# Side-chain replacements in a nanobody against the phenol 2-monooxygenase P2 subunit

The target is the P2 subunit of Pseudomonas phenol 2-monooxygenase.

Target sequence: MSLVFIVLQDNDNARYLVEGIVEDNPQAKVLHQPALIRIEAENRLEIRRDTMEEKFGRTWDVQEMLVDVITIGGNVDEDEERFVLEWKN

Starting nanobody, numbered sequentially along the chain: EVQLVESGGGLVQTGGSLRLSCTASGSSVSDLSMGWYRQVPGTQYELVAGILQLDYIVYEDSVKGRFTISRDNAKNTLYLQMNSLKPEDTGMYYCAGYSESTQELSWGQGTQVTVSS

Structure prediction before any mutation:
């Protein structure tokens, strides 16, 4: 059992990011802390461009999220459509 | 308590270079997820470059190929080498460090970078 996580700055973008992440990762736990939002899940978090475009109501790319990131936990697998955190063997 | 002190900002002409330094105390830089941020006027901080968990290195698209983030564990210092500077790079640059063990974020006081035409 391996916990993956992403920690975001608590800003206006983060509200949309959290909604999109939770939609695609229903087992994820959201922890609100002063100025930070931590999202964690067992084994895997998948952050999808198409879901985020629905939440933001505009075009969005995965690299746009990274400017709001404080840290992550997990091995990163990313392309134009998704950003995935999971531990590799 | 983690404390971060930035230095290395200044005035430079377009095409010039600067190296920003961020010296940590209260924790080793190898124990932190660290990054350089710049404040866009009237908005929040945006990550310019970071060294995150498992040495995952991140760059904002506009600085890729021009900026290099690194750290020196012996000096307990994070660096940002900024080459081929443009007027758009002008701003206050902040160092930040996140400790997973305490789940706390610390910020430096900032260093001004001004790039003239």
């Amino acid at each position: 059992m391996s916990l993956v996580f992403i920690v975001l700055q608590d800003n206006d973008n983060a509200r949309y990011l959290v909604e999109g992440i939770v939609e695609d990762n229903p087992q994820a736990k959201v922890l609100h802390q002063p100025a930070l939002i931590r999202i964690e899940a067992e084994n895997r978090l998948e952050i999808r461009r198409d879901t985020m475009e629905e939440k933001f109501g505009r075009t969005w790319d995965v690299q746009e999220m990274l400017v709001d990131v404080i840290t992550i936990g997990g091995n990163v697998d990313e392309d134009e459509e998704r950003f995935v955190l999971e531990w590799k063997n | 308590e983690v404390q971060l002190v930035e230095s290395g900002g200044g005035l430079v002409q377009t095409g010039g270079s600067l190296r920003l330094s961020c010296t940590a105390s209260g924790s080793s830089v190898s124990d932190l997820s660290m990054g350089w941020y710049r404040q866009v006027p009237g908005t929040q901080y945006e990550l310019v470059a970071g060294i995150l968990q498992l040495d995952y290195i991140v760059y904002e698209d506009s600085v890729k190929g021009r900026f290099t983030i690194s750290r020196d564990n012996a000096k307990n210092t994070l660096y940002l080498q900024m080459n081929s500077l443009k007027p758009e790079d002008t701003g206050m640059y902040y160092c930040a460090g996140y400790s997973e063990s305490t789940q706390e974020l610390s910020w430096g006081q900032g260093t001004q970078v001004t790039v003239s035409s």

All structures are computed, and every outcome comes from comparing predicted interfaces rather than from measurement.

## The CDR3 loop

The replacement E104D is predicted to render the binder stickier toward the target. Neither glutamate nor the shorter aspartate makes a lasting target contact from this CDR3 position, so the contacts do not explain the gain. Asp104 is carried forward.

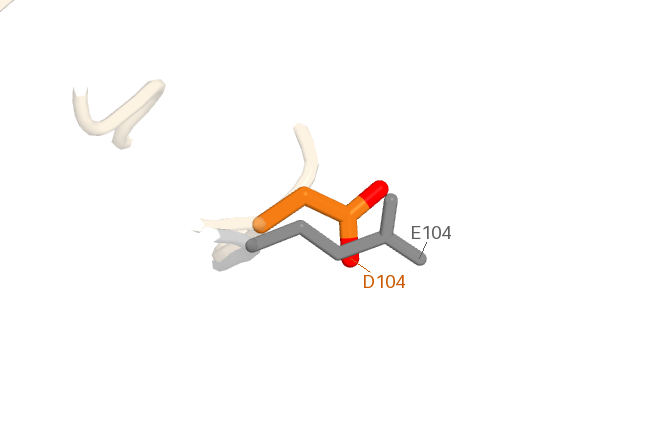
E104D, with the old side chain gray and the new one orange; target residues, blue in other close-ups, are too distant to be drawn. Only one of the repeated predictions is pictured each time, with dashes for its possible hydrogen bonds; the text counts only contacts that most of the models share.

The E100I and L105N variant looks, in prediction, like a far worse binder than the best design so far, and is discarded. It cannot be placed reliably on the target. Before the change, Glu100 lies against target Phe5 and forms a salt bridge with target Arg38, while Leu105 covers target Leu36 and Ile70. Removing the charge pair or putting a polar amide on that hydrophobic patch could be responsible.

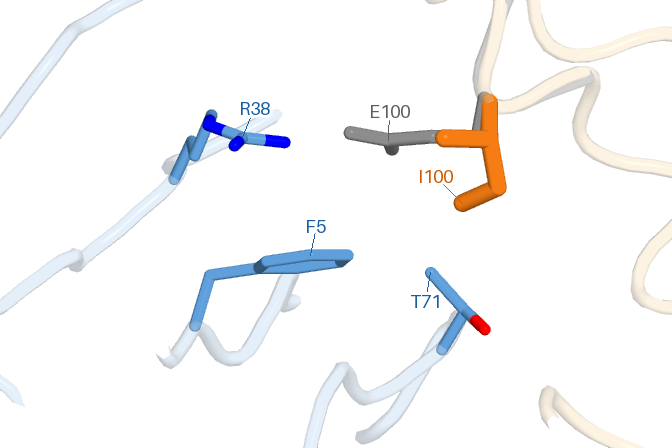
E100I beside target Phe5, Arg38 and Thr71.

When L105F is introduced into the best design so far, predicted binding declines, so leucine stays. Phenylalanine still reaches target Leu36 and Ile70, but the binder's framework Tyr37 loses contact with Ile70, and binder Asp61 approaches the like-charged target Asp61. The larger ring may disturb the surrounding fit.

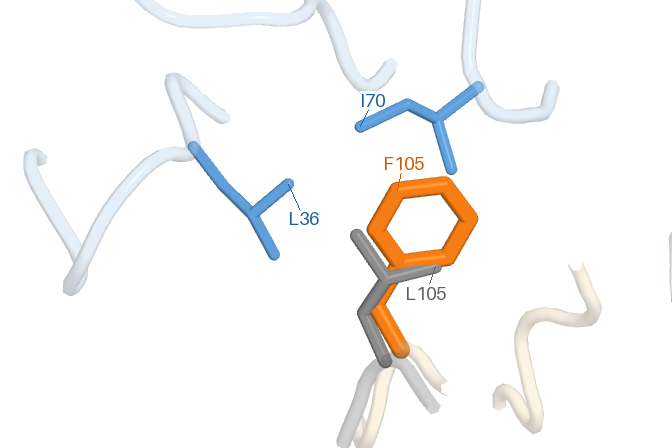
L105F beside target Leu36 and Ile70.

## CDR1 and CDR2 around target Thr71

For S33D, L52I and Y56K together, the predicted outcome is a large loss of affinity, and none is kept. No dependable binding geometry emerges. Binder Ser33 and Leu52 originally meet target Thr71, while Tyr56 rests on target Ile72 and Val76 and hydrogen-bonds to target Glu78. Burying new charges here could be costly, although the three effects cannot be separated.

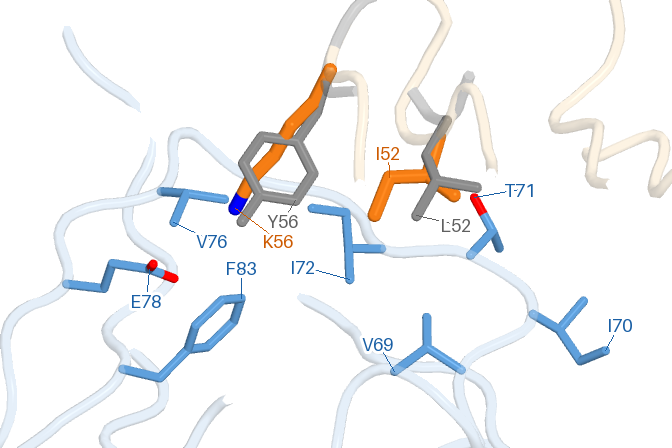
Y56K and L52I, laid onto the earlier design's pose, near target Thr71, Ile72, Val76 and Glu78.

The prediction suggests that S33Y with Y59S is strongly unfavorable to binding, and both are dropped. The binder's placement is again uncertain. Tyrosine may be too bulky where Ser33 hydrogen-bonds to target Thr71. Binder Tyr59 only grazes target Gln63, but its ring could help support the nanobody itself.

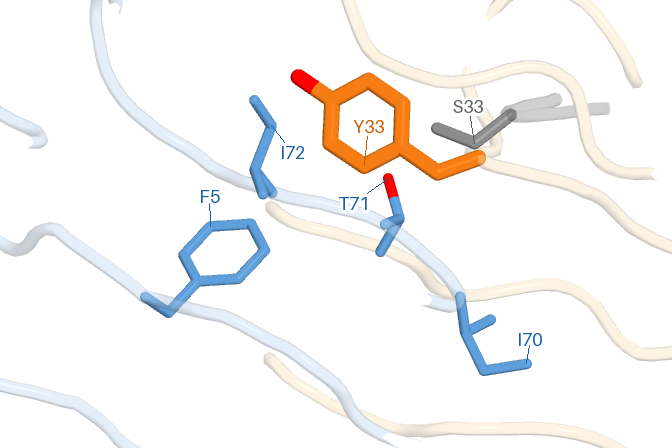
S33Y beside target Phe5, Ile70, Thr71 and Ile72.

## The loops facing target Arg38 and Ile72

Together, E100L and Q103E make the modelled binder stickier toward the target. Leu100 keeps the contact with target Phe5, a suitable partner for a nonpolar side chain. Glu103 preserves the hydrogen bond to target Gln33 and takes over the salt bridge to target Arg38. In CDR2, Leu52 gains contact with target Ile72, and Leu54 with target Asn75.

The pair appears to divide the two jobs of Glu100 between specialized residues, whereas the earlier variant containing E100I supplied no new acid. Both replacements are carried forward.

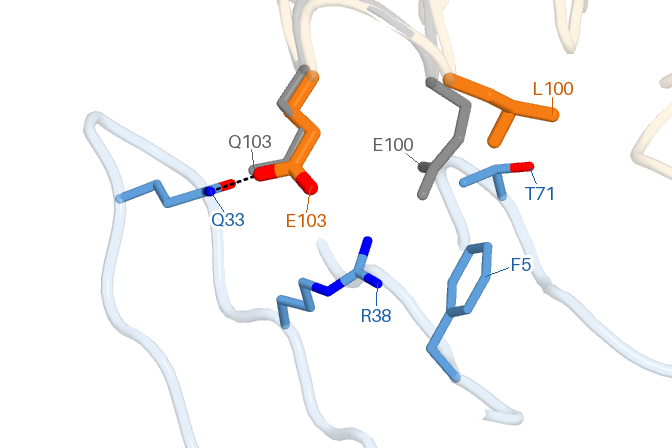
E100L and Q103E beside target Phe5, Gln33 and Arg38.

The Q53N and D55L variant looks like a better predicted binder than the best design so far, and succeeds it. Where Gln53 only brushes the target, the shorter Asn53 sits against target Ile72 and hydrogen-bonds to its backbone. Position 55 makes no consistent contact before or after. The new bond may outweigh the packing lost by Leu52 on target Ile72 and by Leu54 on target Asn75 and Trp87, but neither replacement is tested alone.

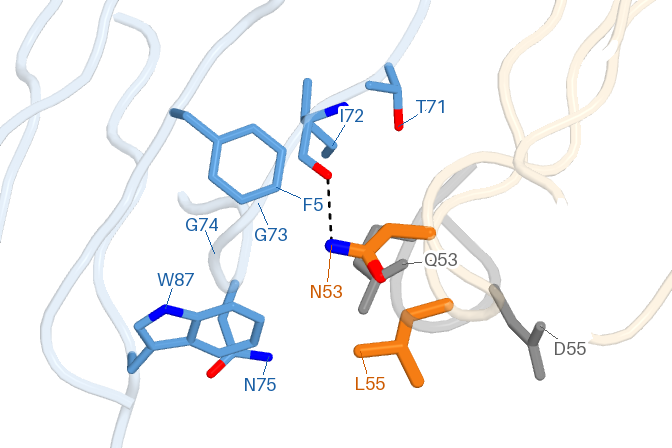
Q53N and D55L near target Ile72, Gly73, Asn75 and Trp87.

When S30R, L54S and S99D are introduced, computed binding improves, and all three are retained. These positions, one in each CDR, make no persistent target contact in either form. Binder Leu55, however, now lies against target Trp87, while Asn53 loses its packing on target Ile72 but keeps the hydrogen bond. The benefit may be indirect, perhaps through loop shape.

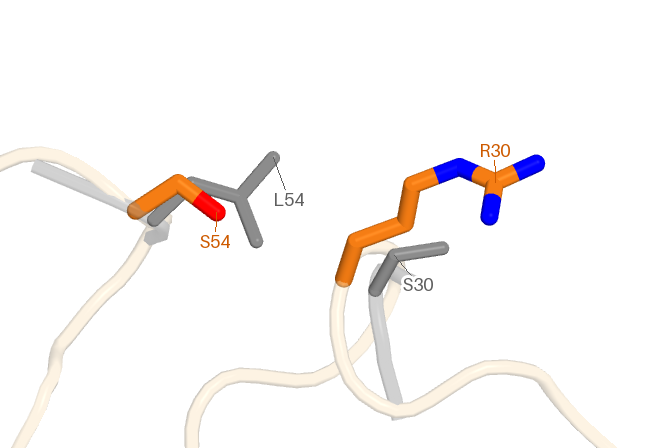
S30R and L54S, with no target residue near enough to be drawn.

For L52I with E103R, the prediction is a large loss of affinity, and the pair is rejected. Ile52 adds target Leu66 and Val69 to the existing Thr71 contact. Arg103 finds a salt bridge with target Glu40, but puts a positive charge beside target Arg38, the former partner of Glu103. The binder's framework also loses hydrogen bonds, from Tyr37 to target Val69 and from Tyr45 to target Gln9. Repulsion and a loosened framework plausibly outweigh the new contacts.

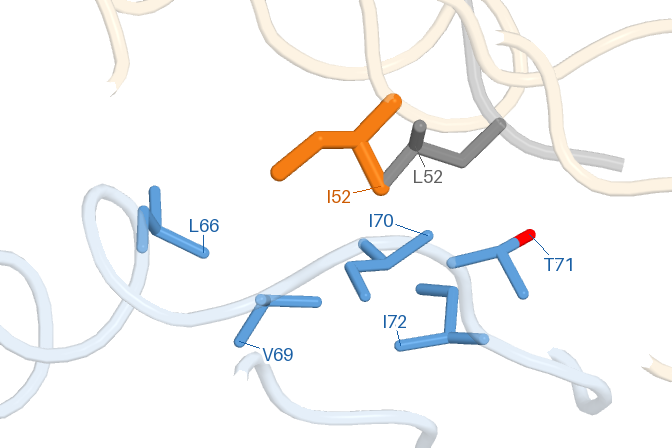
L52I beside target Leu66, Val69 and Thr71.

It seems from the prediction that L52F, L55V and Y56V together are unfavorable to binding, so they are set aside. Phe52 spreads along the target strand from Val69 to Ile72, and Val55 still meets target Trp87. Val56 retains target Ile72 but lacks tyrosine's reach to Val76, Phe83 and Glu78, and binder Asn53 loses its hydrogen bond. Broader packing at one position need not repay losses nearby.

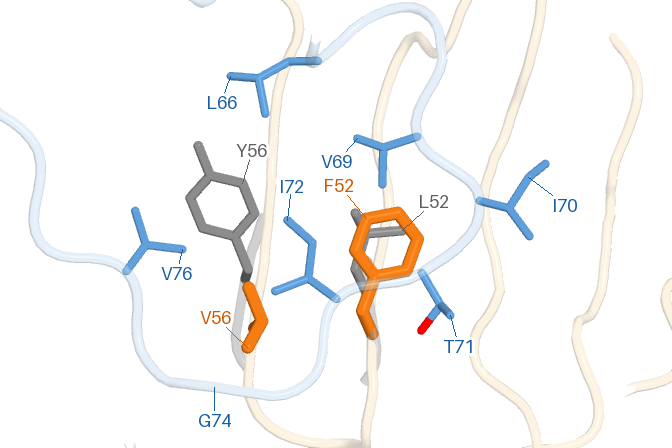
L52F and Y56V near target Val69, Thr71, Ile72 and Val76.

## Ser33, Tyr56 and Tyr98 on the target's strands

Combining S33R, Y98D and L105I is expected to render the binder far less sticky, and the variant is discarded. It has no trustworthy bound arrangement. In the best design so far, Tyr98 of CDR3 covers target Val7, Leu36, Ile70 and Thr71. A small, charged aspartate probably suits this largely nonpolar surface poorly, and arginine may crowd the site of Ser33.

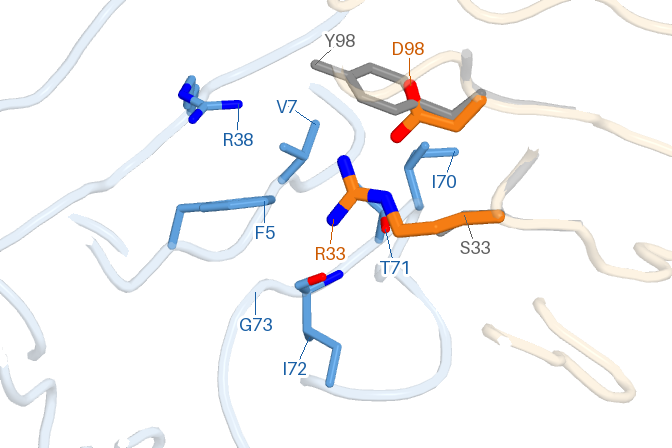
Y98D and S33R, laid onto the earlier design's pose, near target Val7, Ile70 and Thr71.

The Y56R and L105I variant is modelled as a far worse binder than the best design so far, which stands. Arg56 forms a salt bridge with target Glu78 but gives up the ring's packing on target Ile72, Val76 and Phe83. Ile105 keeps leucine's partners, yet binder Tyr37 and Tyr45 lose their hydrogen bonds to the target. The charge pair apparently cannot offset these losses.

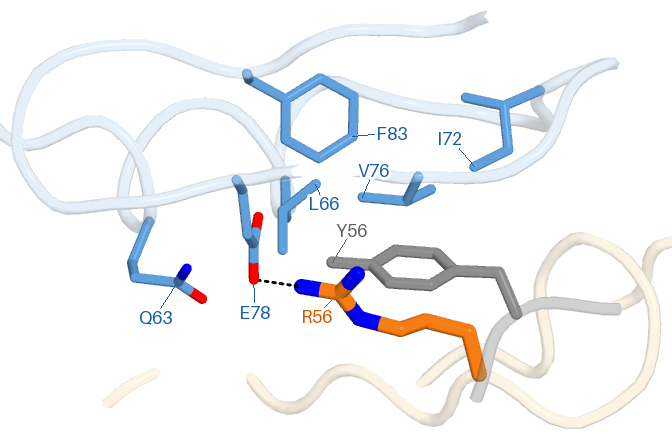
Y56R beside target Ile72, Val76, Glu78 and Phe83.

When S33P and M34V enter CDR1, predicted binding declines sharply, and neither is kept. The way this variant docks is unresolved. Proline lacks the hydroxyl that serine offers target Thr71, and it restricts the backbone. Binder Met34 has no regular target contact, so any effect of valine is presumably indirect.

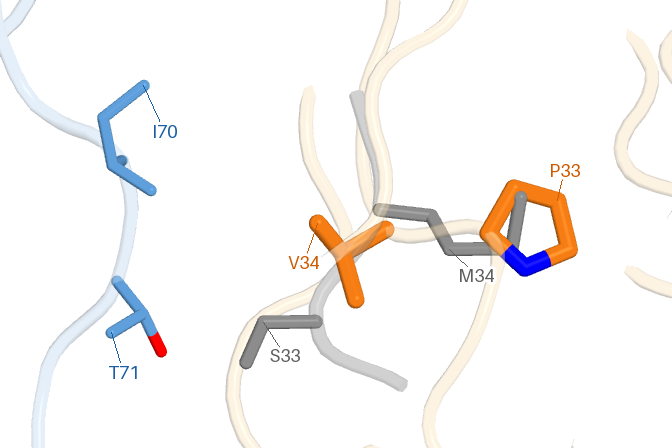
S33P and M34V, laid onto the earlier design's pose, near target Ile70 and Thr71.

For Y56D with Y98S, the computed outcome is a large loss of affinity, so both tyrosines stay. No convincing complex is found. Each replacement trades a broad aromatic ring for a small polar group, probably uncovering the hydrophobic patches around target Ile72 and Ile70. Asp56 might also repel target Glu78.

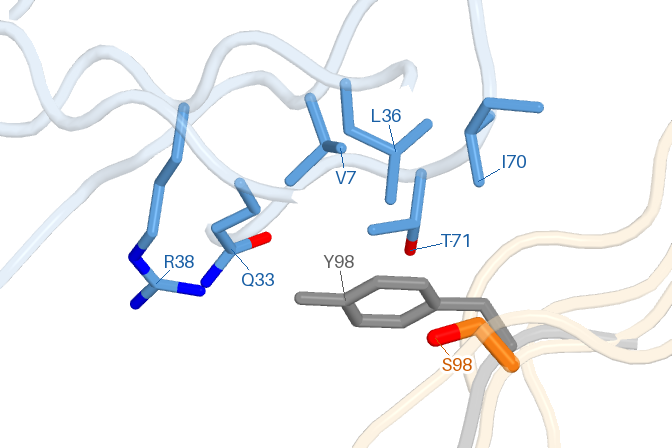
Y98S, laid onto the earlier design's pose, near target Val7, Leu36, Ile70 and Thr71.

In prediction, S33P with L55A appears strongly unfavorable to binding, and is not adopted. Pro33 touches target Thr71 without hydrogen-bonding to it, and Ala55 falls short of target Trp87. Binder Leu52 also parts from Thr71, and binder Asp61 from target Gln63. Both the missing bond and the reduced packing may contribute.

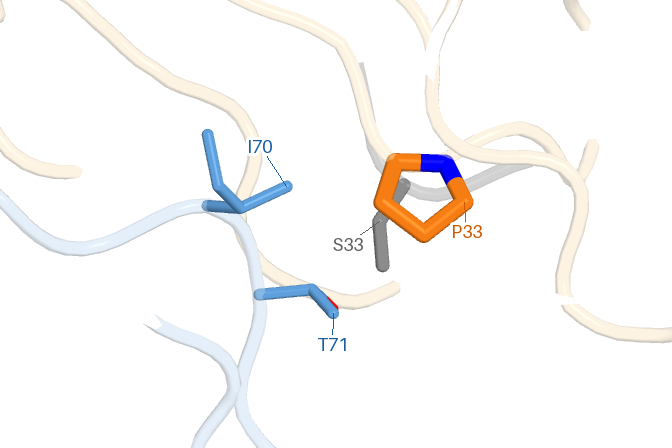
S33P beside target Ile70 and Thr71.

The replacements S33D and L55Y are predicted to leave the binder far less sticky, and are dropped. The nanobody adopts a different pose, with Asp33 hydrogen-bonded to target Gln33 instead of Thr71. Tyr55 has no stable partner in place of target Trp87. The new bond therefore belongs to a rearranged interface and does not reinforce the old one.

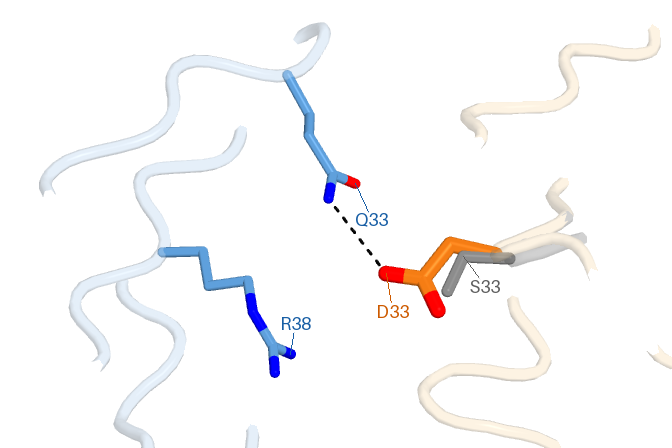
S33D, with the old binder laid onto the new pose, near target Gln33 and Arg38.

## The interface as a whole

The best design overall carries S30R, Q53N, L54S, D55L, S99D, E100L, Q103E and E104D. It is predicted to bind far better than the starting nanobody, and its interface is modelled with confidence.

Final sequence: EVQLVESGGGLVQTGGSLRLSCTASGSSVRDLSMGWYRQVPGTQYELVAGILNSLYIVYEDSVKGRFTISRDNAKNTLYLQMNSLKPEDTGMYYCAGYDLSTEDLSWGQGTQVTVSS

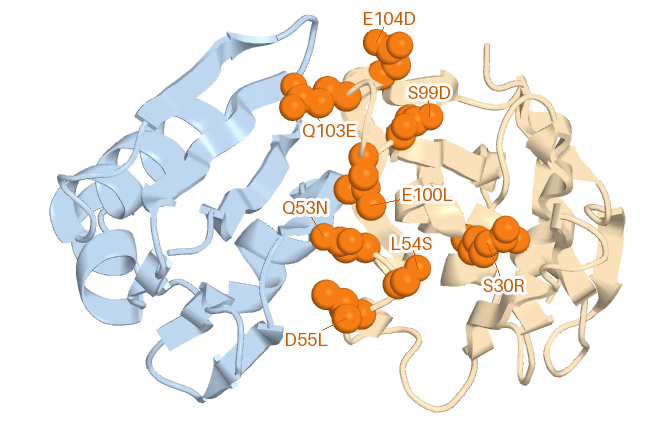
The final complex, with the target pale blue, the binder pale orange and side chains that differ from the start as orange spheres.

The predictions favor a binder that covers the target's strands with aromatic and aliphatic side chains. Binder Tyr98 and Leu105 share target Leu36 and Ile70, while Tyr56 spans target Ile72, Val76 and Phe83 and hydrogen-bonds to Glu78. Leucines at binder positions 52, 55 and 100 meet target Thr71, Trp87 and Phe5, respectively.

The favored polar groups each have a definite partner: a small hydroxyl at binder position 33 for target Thr71, a short amide at 53 for the backbone of target Ile72, and an acid at 103 for target Gln33 and Arg38. Framework Tyr37, Tyr45 and Leu47 add hydrogen bonds to target Val69, Gln9 and Val67.

The predictions disfavor phenylalanine at binder position 105, as well as variants that replace Ser33, remove the ring of Tyr56 or Tyr98, or set a positive charge beside target Arg38. Most of this evidence comes from combined replacements, so it supports the overall arrangement more firmly than any single residue.